# Nanobody mutations against a DUF503 domain-containing protein

A helical tyrosine stood at the heart of the site on this target, a DUF503 domain-containing protein from Bacillota. Its ring offered the nanobody a packing surface, and its hydroxyl a hydrogen-bonding partner. All structures and binding effects described here were computed, not measured.

Target sequence: MIVYAECEYFIPTAHSLKEKRAVLQRMLTRTKQKYNVSIAEIDHQNTWQRVRLGIVTIASSREAADRELTNALHYLASNPQWEELNIWRDYV

Starting nanobody: QLQLVESGGGLVQAGGSMRLSCAASRNSDIIFMGWHRQAPGKQRELVAKIFDDIIYYADSVKGRFTISRDNTKNTVYLQMNSLKVEDTAVYYCAAGVPSVTDAYWGQGTQVTVSS

A model of the two together, with the target as the first chain:
């Protein structure tokens, strides 16, 4: 069972692509270390203050996959360096 | 179940200092701890937050307030220096865990800064 989400964030303190990438790469690495997910930036790669992530997980049941994805999304949303703009969930 | 016990707070003159503490019941899955405040007639605002090794401060307190955490005690501290009358508020400790959407909150502690 596969669940997918996209989430979008704003980084008010980023004043260069280097600053954005430092924030983003840290969060991608930590999220993959803590949760059984695949995650990547899927849009806004050249915009200093915008991030759009795609995140996916697979588990033996939809409920288990949804729980893991929800925990990962809650971890991502807890990052004080960015503000959550949107979250979209989908079930595959 | 996560319980937060706040201590500190009280009355202080402008320019003074105060230290708040918040102890969480033991729970190894805490992903953040922080402080919010709510002044009369205003919305609760984030003051400072520790998320892993990332520390955030609101612009209004940056350079004056310091947040720190003792990981062995699940305790977060807020050292408030150079206090201003506009820092007067109820200060709330907050903590989050991955399995719960909403943060856990303490009961709040009053900080009053007199001119």
């Amino acid at each position: 069972m596969i669940v997918y989400a996209e989430c979008e964030y704003f980084i008010p303190t980023a004043h260069s692509l280097k600053e954005k990438r430092a924030v983003l790469q840290r969060m991608l690495t930590r999220t993959k270390q803590k949760y059984n997910v695949s995650i990547a930036e899927i849009d806004h790669q050249n915009t200093w203050q915008r991030v759009r992530l795609g995140i996916v997980t697979i588990a033996s049941s939809r409920e288990a996959a949804d729980r893991e994805l929800t925990n990962a999304l809650h971890y991502l949303a807890s990052n004080p360096q960015w503000e959550e703009l949107n979250i979209w969930r989908d079930y595959v | 179940q996560l319980q937060l016990v706040e201590s500190g707070g009280g009355l202080v003159q402008a320019g003074g200092s105060m230290r708040l503490s918040c102890a969480a019941s033991r729970n190894s899955d805490i992903i953040f701890m922080g402080w919010h405040r709510q002044a009369p007639g205003k919305q609760r605002e984030l003051v400072a937050k520790i998320f892993d090794d990332i520390i955030y401060y609101a612009d209004s307190v940056k350079g004056r307030f310091t947040i720190s955490r003792d990981n062995t005690k699940n305790t977060v501290y807020l050292q408030m220096n150079s206090l201003k009358v506009e820092d007067t508020a109820v200060y709330y400790c907050a903590a989050g865990v991955p399995s719960v959407t909403d943060a856990y909150w303490g009961q709040g502690t009053q900080v009053t800064v007199s001119s």

Residues are numbered sequentially along each chain, not by an antibody scheme. At the start, the nanobody's CDR2 met that tyrosine, Tyr75, along with target Arg30 and the loop around Pro80. CDR1 lay against target Tyr75 and Ser78, and CDR3 against Asn71 and His74. Each round mutated the reference, meaning the best nanobody so far, and was compared with it.

## Round 1: I31N and D53K

Binder Ile31 in CDR1 rested against target Tyr75, and Asp53 in CDR2 formed a salt bridge with target Arg30. With asparagine and lysine in their places, predicted binding was much weaker, and the pair was dropped. No reliable pose emerged. Lost hydrophobic contact and repulsion from Arg30 were both plausible causes, but could not be separated.

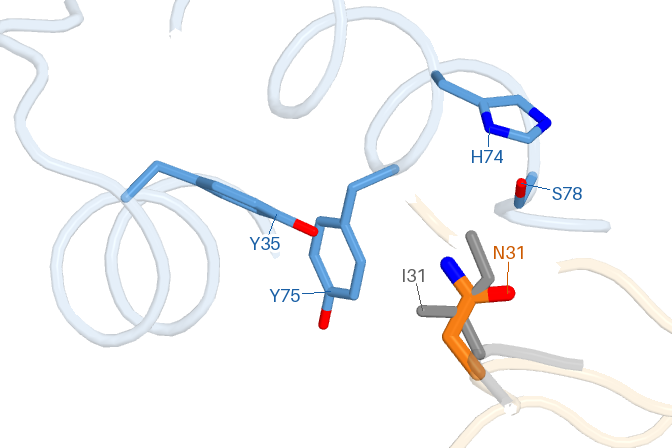
I31N laid onto the reference pose, with the old side chain gray, the new one orange, and target Tyr35, His74, Tyr75 and Ser78 blue. Throughout, dashed lines are the polar contacts of just the one model drawn; the text goes by what most predictions agree on, which may be fewer bonds.

## Round 2: F51T

Threonine replaced CDR2's Phe51, which sat among target Met27, Tyr75, Ser78, Asn79 and Pro80. The calculation strongly disfavored it, leaving the reference unchanged. The variant could not be placed with confidence, probably because a small polar side chain left much of the ring's space empty.

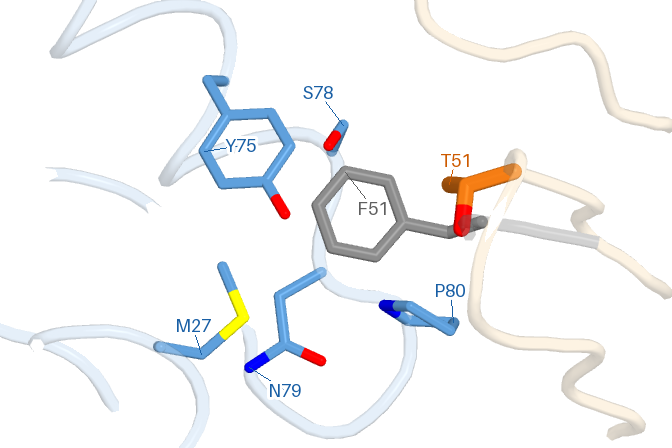
F51T among target Met27, Tyr75, Ser78, Asn79 and Pro80.

## Round 3: S99G and D102R

In CDR3, Ser99 only grazed target Asn71, and Asp102 had no lasting contact with the target. Glycine and arginine were predicted to be tolerated, but brought no clear gain and were not kept. The Gly99 backbone hydrogen-bonded to Asn71, while binder Pro98 lost its contact with Asn71 and its backbone hydrogen bond to target His74. These changes may have cancelled out.

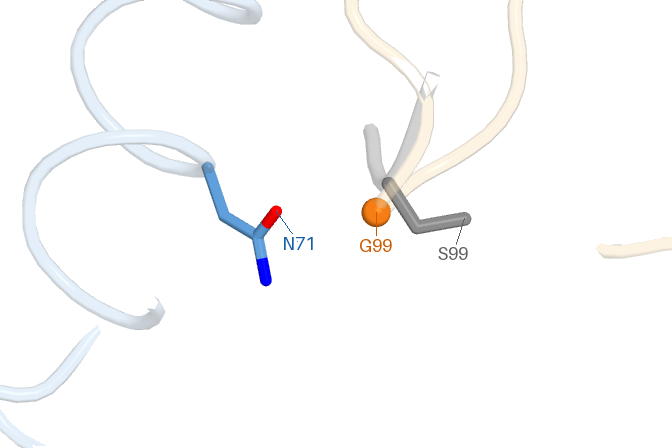
S99G beside target Asn71.

## Round 4: F51L

Binder Phe51, lying between target Met27, Tyr75 and the Pro80 loop, became leucine. The modelled interaction got weaker, so phenylalanine stayed. No dependable pose was found, though the penalty was milder than with threonine. Hydrophobicity perhaps supplied part of what the site needed, with the ring's size and flatness supplying more.

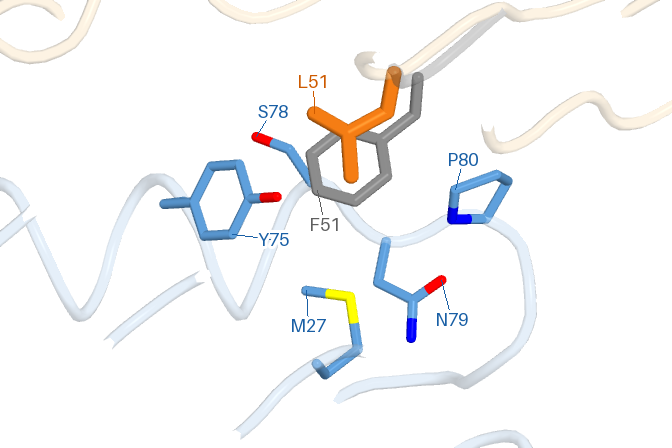
F51L with target Met27, Tyr75, Ser78, Asn79 and Pro80.

## Round 5: K49M

Lys49 in CDR2 donated a hydrogen bond to the backbone of target Ser78. Methionine there was predicted to be highly damaging and was discarded. The binding geometry became uncertain. Because methionine has a similar reach but no amino group, the result suggested that lysine's charged, hydrogen-bonding tip mattered.

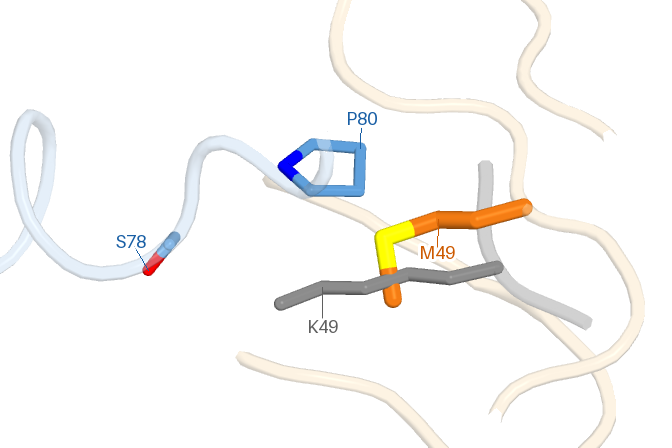
K49M near target Ser78 and Pro80.

## Round 6: I31H

Histidine took the place of binder Ile31, which leaned on target Tyr75. Predicted binding was far weaker, and the reference stood. There was no trustworthy pose to inspect, but a flat, polar imidazole probably suited this spot less well than an aliphatic chain.

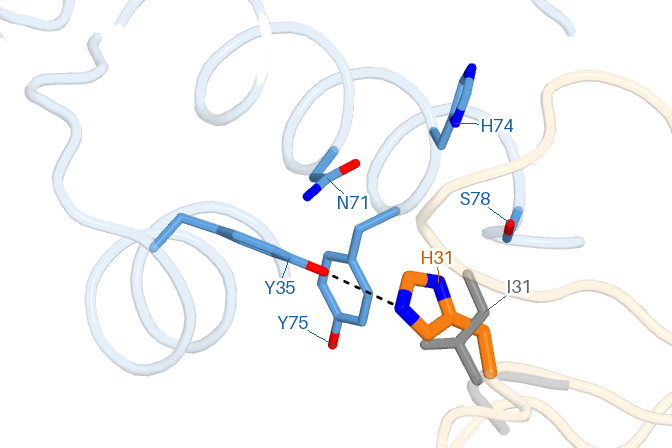
I31H amid target Tyr35, Asn71, His74, Tyr75 and Ser78.

## Round 7: K49Y

Binder Lys49, the partner of the target's Ser78 backbone, was changed to tyrosine. This was heavily disfavored by the calculation and set aside. No clear docking arrangement remained. Tyrosine can donate a hydrogen bond, but it lacks the charge, and its rigid ring may have misplaced the donor.

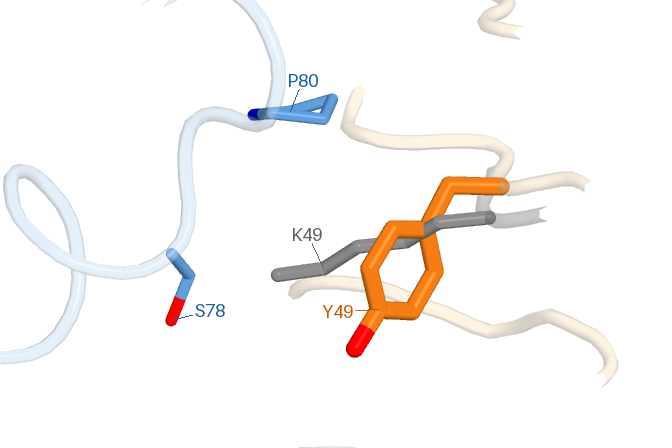
K49Y beside target Ser78 and Pro80.

## Round 8: D52E and P98T

Asp52 in CDR2 formed a salt bridge with target Arg30, and both touched and hydrogen-bonded to target Tyr75. Pro98 in CDR3 lay against target Asn71, its backbone bonded to His74. With glutamate and threonine, the modelled interaction got stronger, and this variant became the reference.

Glu52 kept the aspartate's contacts and added a salt bridge to target Lys34, presumably through its extra methylene. Thr98 only brushed target Tyr35, Asn71 and His74, while binder Thr101 settled against His74. The new salt bridge was an attractive explanation, but neither mutation was tested alone.

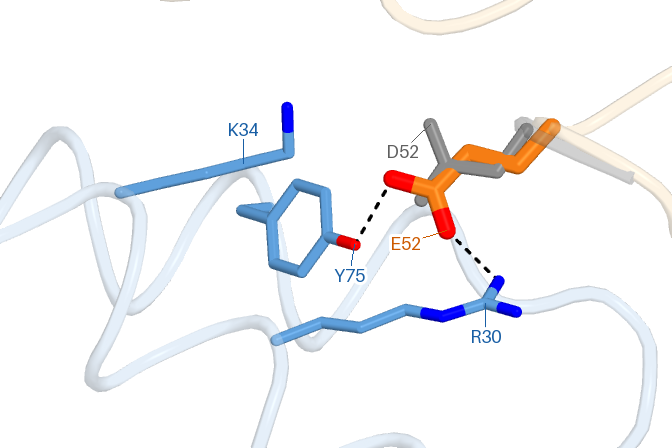
D52E with target Arg30, Lys34 and Tyr75.

## Round 9: F51R and T101R

Arginine replaced both binder Phe51, in the patch between target Met27 and Pro80, and CDR3's Thr101, which touched target His74. The pair was predicted to be severely damaging and was not retained. The complex had no well-defined pose. Burying a charge at position 51 was a likely cost, although Arg101 may also have contributed.

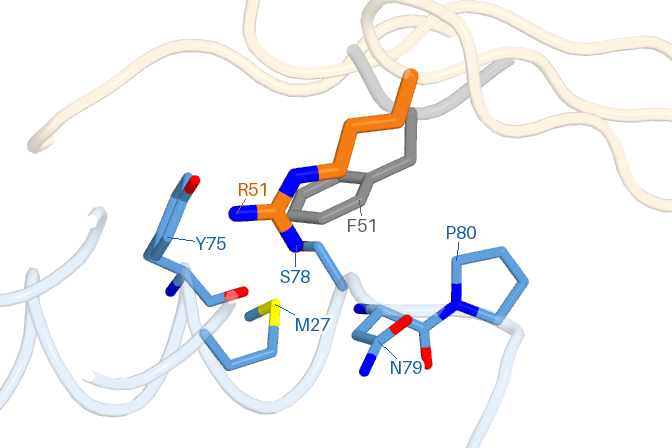
F51R laid onto the reference pose, with target Met27, Tyr75, Ser78, Asn79 and Pro80.

## Round 10: F32W

Phe32 in CDR1, which rested on target Ser78, was enlarged to tryptophan. The calculation favored the mutation, and it was carried forward. Trp32 still contacted Ser78, but the hydrogen bonds to target His74 shifted: those from the backbones of binder Val97 and Val100 gave way to bonds from Thr101 and the Thr98 backbone. The broader indole may have covered Ser78 better while nudging CDR3 into a different fit.

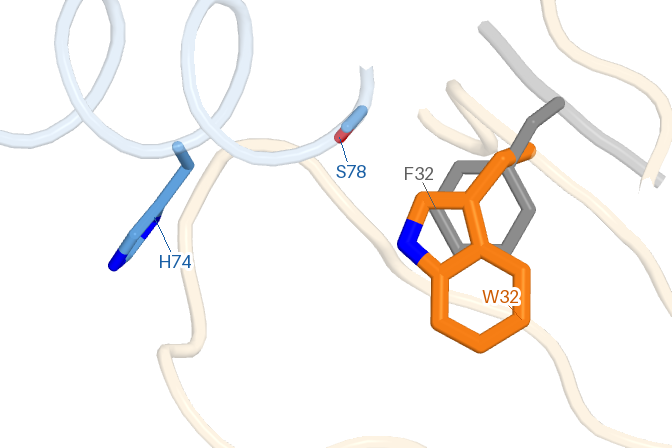
F32W next to target His74 and Ser78.

## Round 11: D53E and V100I

Binder Asp53 paired with target Arg30, while Val100 in CDR3 made only glancing contact with target His74. When each gained a carbon, predicted binding was weaker, and neither change was kept. Glu53 bridged to both target Arg26 and Arg30, and Ile100 still just skimmed His74. The contacts did not explain the decline: an added salt bridge was no guarantee of improvement.

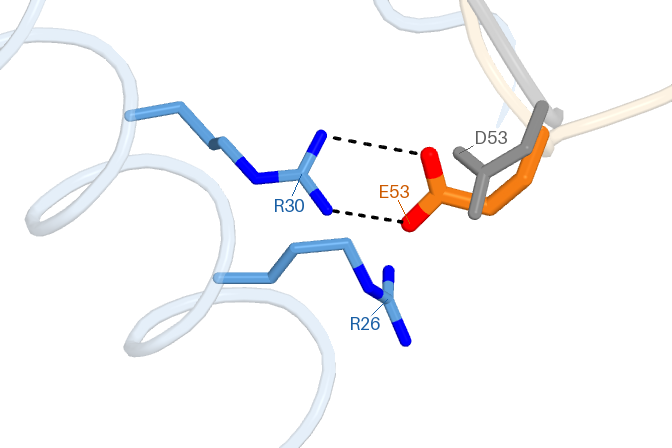
D53E with target Arg26 and Arg30.

## Round 12: F51T and T98Y

Binder Phe51 still lay among target Met27, Tyr75 and the Pro80 loop. Binder Thr98 now pressed on target Asn71, with a backbone hydrogen bond to His74. Exchanging them for threonine and tyrosine made the modelled interaction much weaker, and the reference held. No convincing pose was obtained. F51T had been very costly alone and could account for this, leaving the effect of Tyr98 unknown.

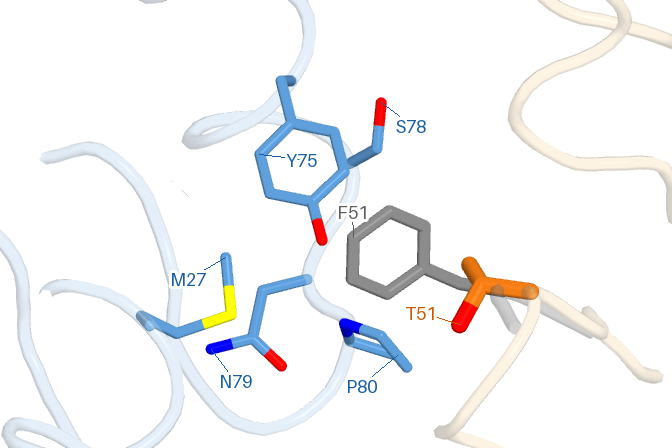
F51T overlaid on the reference pose, with target Met27, Tyr75, Ser78, Asn79 and Pro80.

## Round 13: F51Y

This mutation added a hydroxyl to binder Phe51, whose ring contacted target Met27, Tyr75, Ser78, Asn79 and Pro80. It was strongly disfavored by the calculation and dropped. The nanobody's placement became unreliable. Aromaticity alone seemed insufficient, perhaps because the hydroxyl found neither room nor a partner.

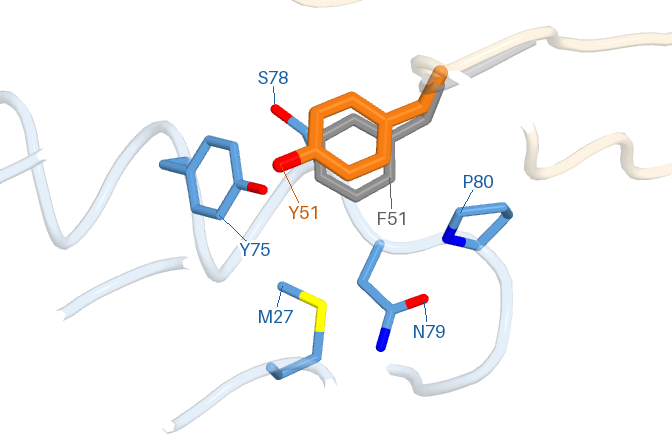
F51Y laid onto the reference pose, among target Met27, Tyr75, Ser78, Asn79 and Pro80.

## Round 14: I54T

Ile54 in CDR2 lay against target Pro80 and Gln81. Threonine there was predicted to be damaging, so isoleucine remained. Thr54 touched the same residues and binder Glu52 gained packing against target Arg30, but binder Thr98 lost its contact with target Asn71, and both Thr98 and Thr101 lost their hydrogen bonds to target His74. A smaller, more polar side chain may have let the nanobody shift at CDR3's expense.

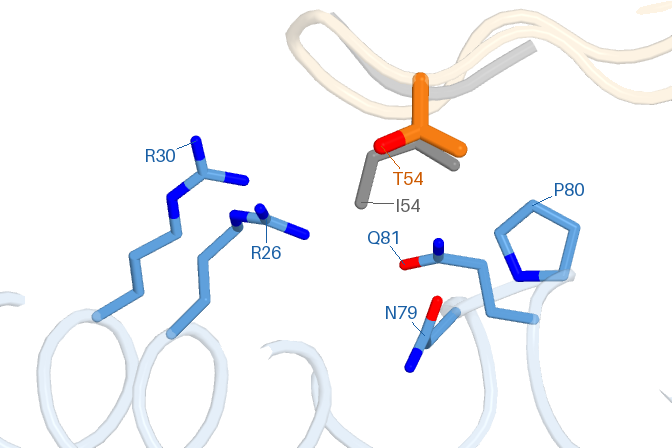
I54T with target Arg26, Arg30, Asn79, Pro80 and Gln81.

## Round 15: I31F and F51Y

Binder Ile31, by now resting on target His74, became phenylalanine, and binder Phe51, between target Met27 and Pro80, became tyrosine. Predicted binding was far weaker, and the pair was discarded. No pose could be assigned with confidence. Since F51Y alone had a similar effect, little could be concluded about Phe31.

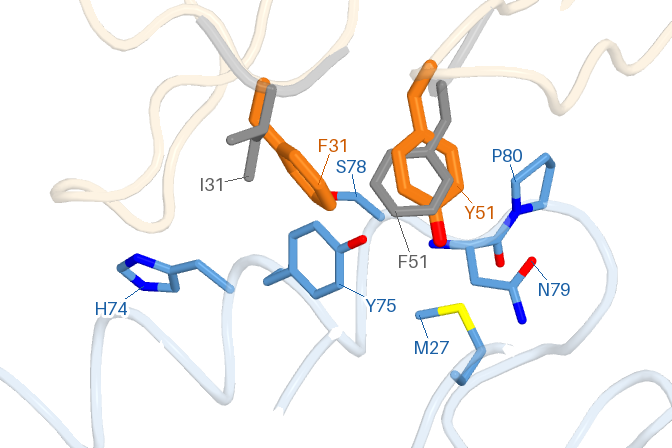
F51Y and I31F overlaid on the reference pose, with target Met27, His74, Tyr75, Ser78, Asn79 and Pro80.

## Round 16: I54V

Valine trimmed a carbon from binder Ile54, the neighbor of target Pro80 and Gln81. The modelled interaction got weaker, and the mutation was not adopted. Val54 kept those neighbors, but binder Asp53 switched its salt bridge from target Arg30 to Arg26, and binder Thr98 left target Asn71 and His74 for Tyr35. As both valine and threonine fell short, isoleucine's bulk probably mattered, beyond its nonpolar character.

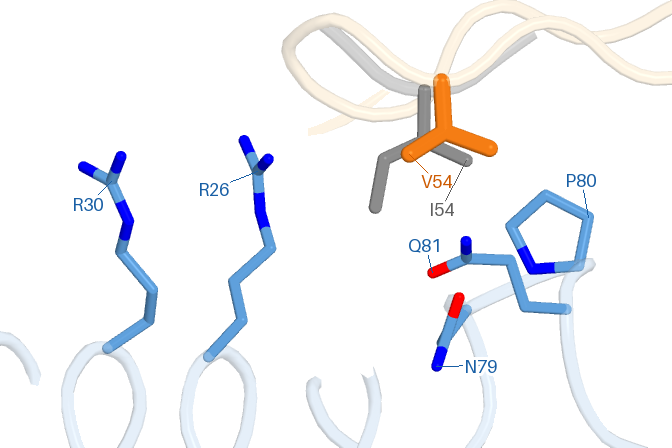
I54V near target Arg26, Arg30, Asn79, Pro80 and Gln81.

## Round 17: I31L

Binder Ile31, in contact with target His74, was swapped for its isomer leucine. This was predicted to be advantageous and gave a new reference. Leu31 reached both His74 and Tyr75 on the target, and binder Lys49 gained contact with target Pro80. Moving the branch point outward apparently improved the fit while preserving the aliphatic character that histidine lacked.

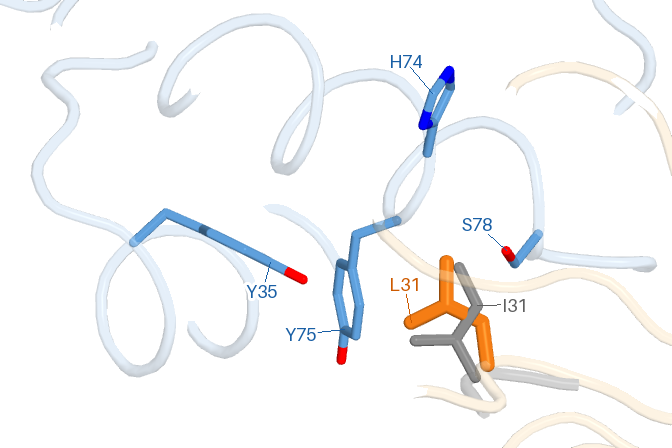
I31L with target Tyr35, His74, Tyr75 and Ser78.

## Round 18: W32Y

Tyrosine replaced binder Trp32, which covered target Ser78. The calculation disfavored it, so tryptophan stayed. Tyr32 still touched Ser78 and the backbone of binder Val97 bonded to target His74, but binder Lys49 lost target Pro80 and binder Thr101 lost its hydrogen bond to His74. As with phenylalanine, the smaller ring may have supported the surrounding contacts less well than indole.

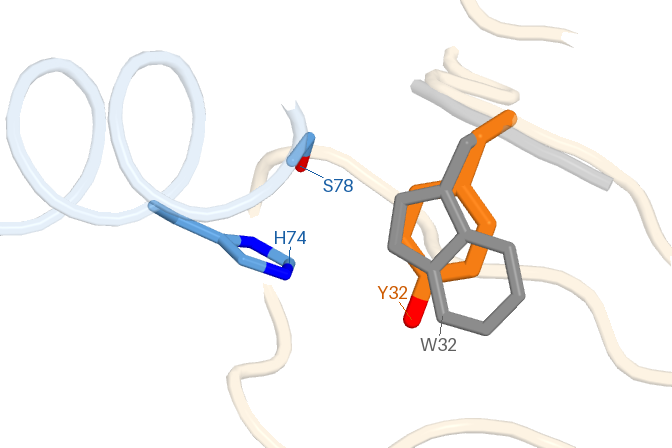
W32Y beside target His74 and Ser78.

## The design with I31L, F32W, D52E and P98T

The best design overall carried the mutations from rounds 8, 10 and 17. Its predicted binding was much stronger than that of the starting nanobody, and its interface was modelled with confidence.

Final nanobody: QLQLVESGGGLVQAGGSMRLSCAASRNSDILWMGWHRQAPGKQRELVAKIFEDIIYYADSVKGRFTISRDNTKNTVYLQMNSLKVEDTAVYYCAAGVTSVTDAYWGQGTQVTVSS

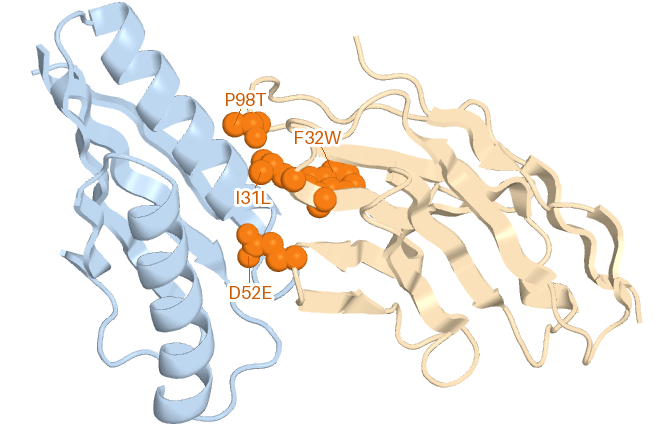
The whole final complex, with the target pale blue, the binder pale orange and the side chains that differ from the start as orange spheres.

## What the predictions favored

CDR2 carried the core of the modelled interface. The predictions favored phenylalanine at binder position 51, set among target Met27, Tyr75 and the Pro80 loop, and lysine at 49, bonded to the target's Ser78 backbone. Isoleucine was preferred at 54; binder Tyr56 also touched Pro80 but was never varied. Acidic binder residues complemented the target's basic patch, with Glu52 reaching Arg30 and Lys34, and Asp53 pairing with Arg30.

In CDR1, the calculation preferred leucine at 31 against target His74 and Tyr75, and tryptophan at 32 over target Ser78. CDR3 held target His74 through Thr101 and the Thr98 backbone, although these contacts shifted readily, and Thr98 was favored only in company with Glu52.

The changes to avoid, by these predictions, were shrinking the ring or adding polarity at binder position 51, removing the amino group at 49, placing a polar side chain at 31, and reducing bulk at 32 or 54.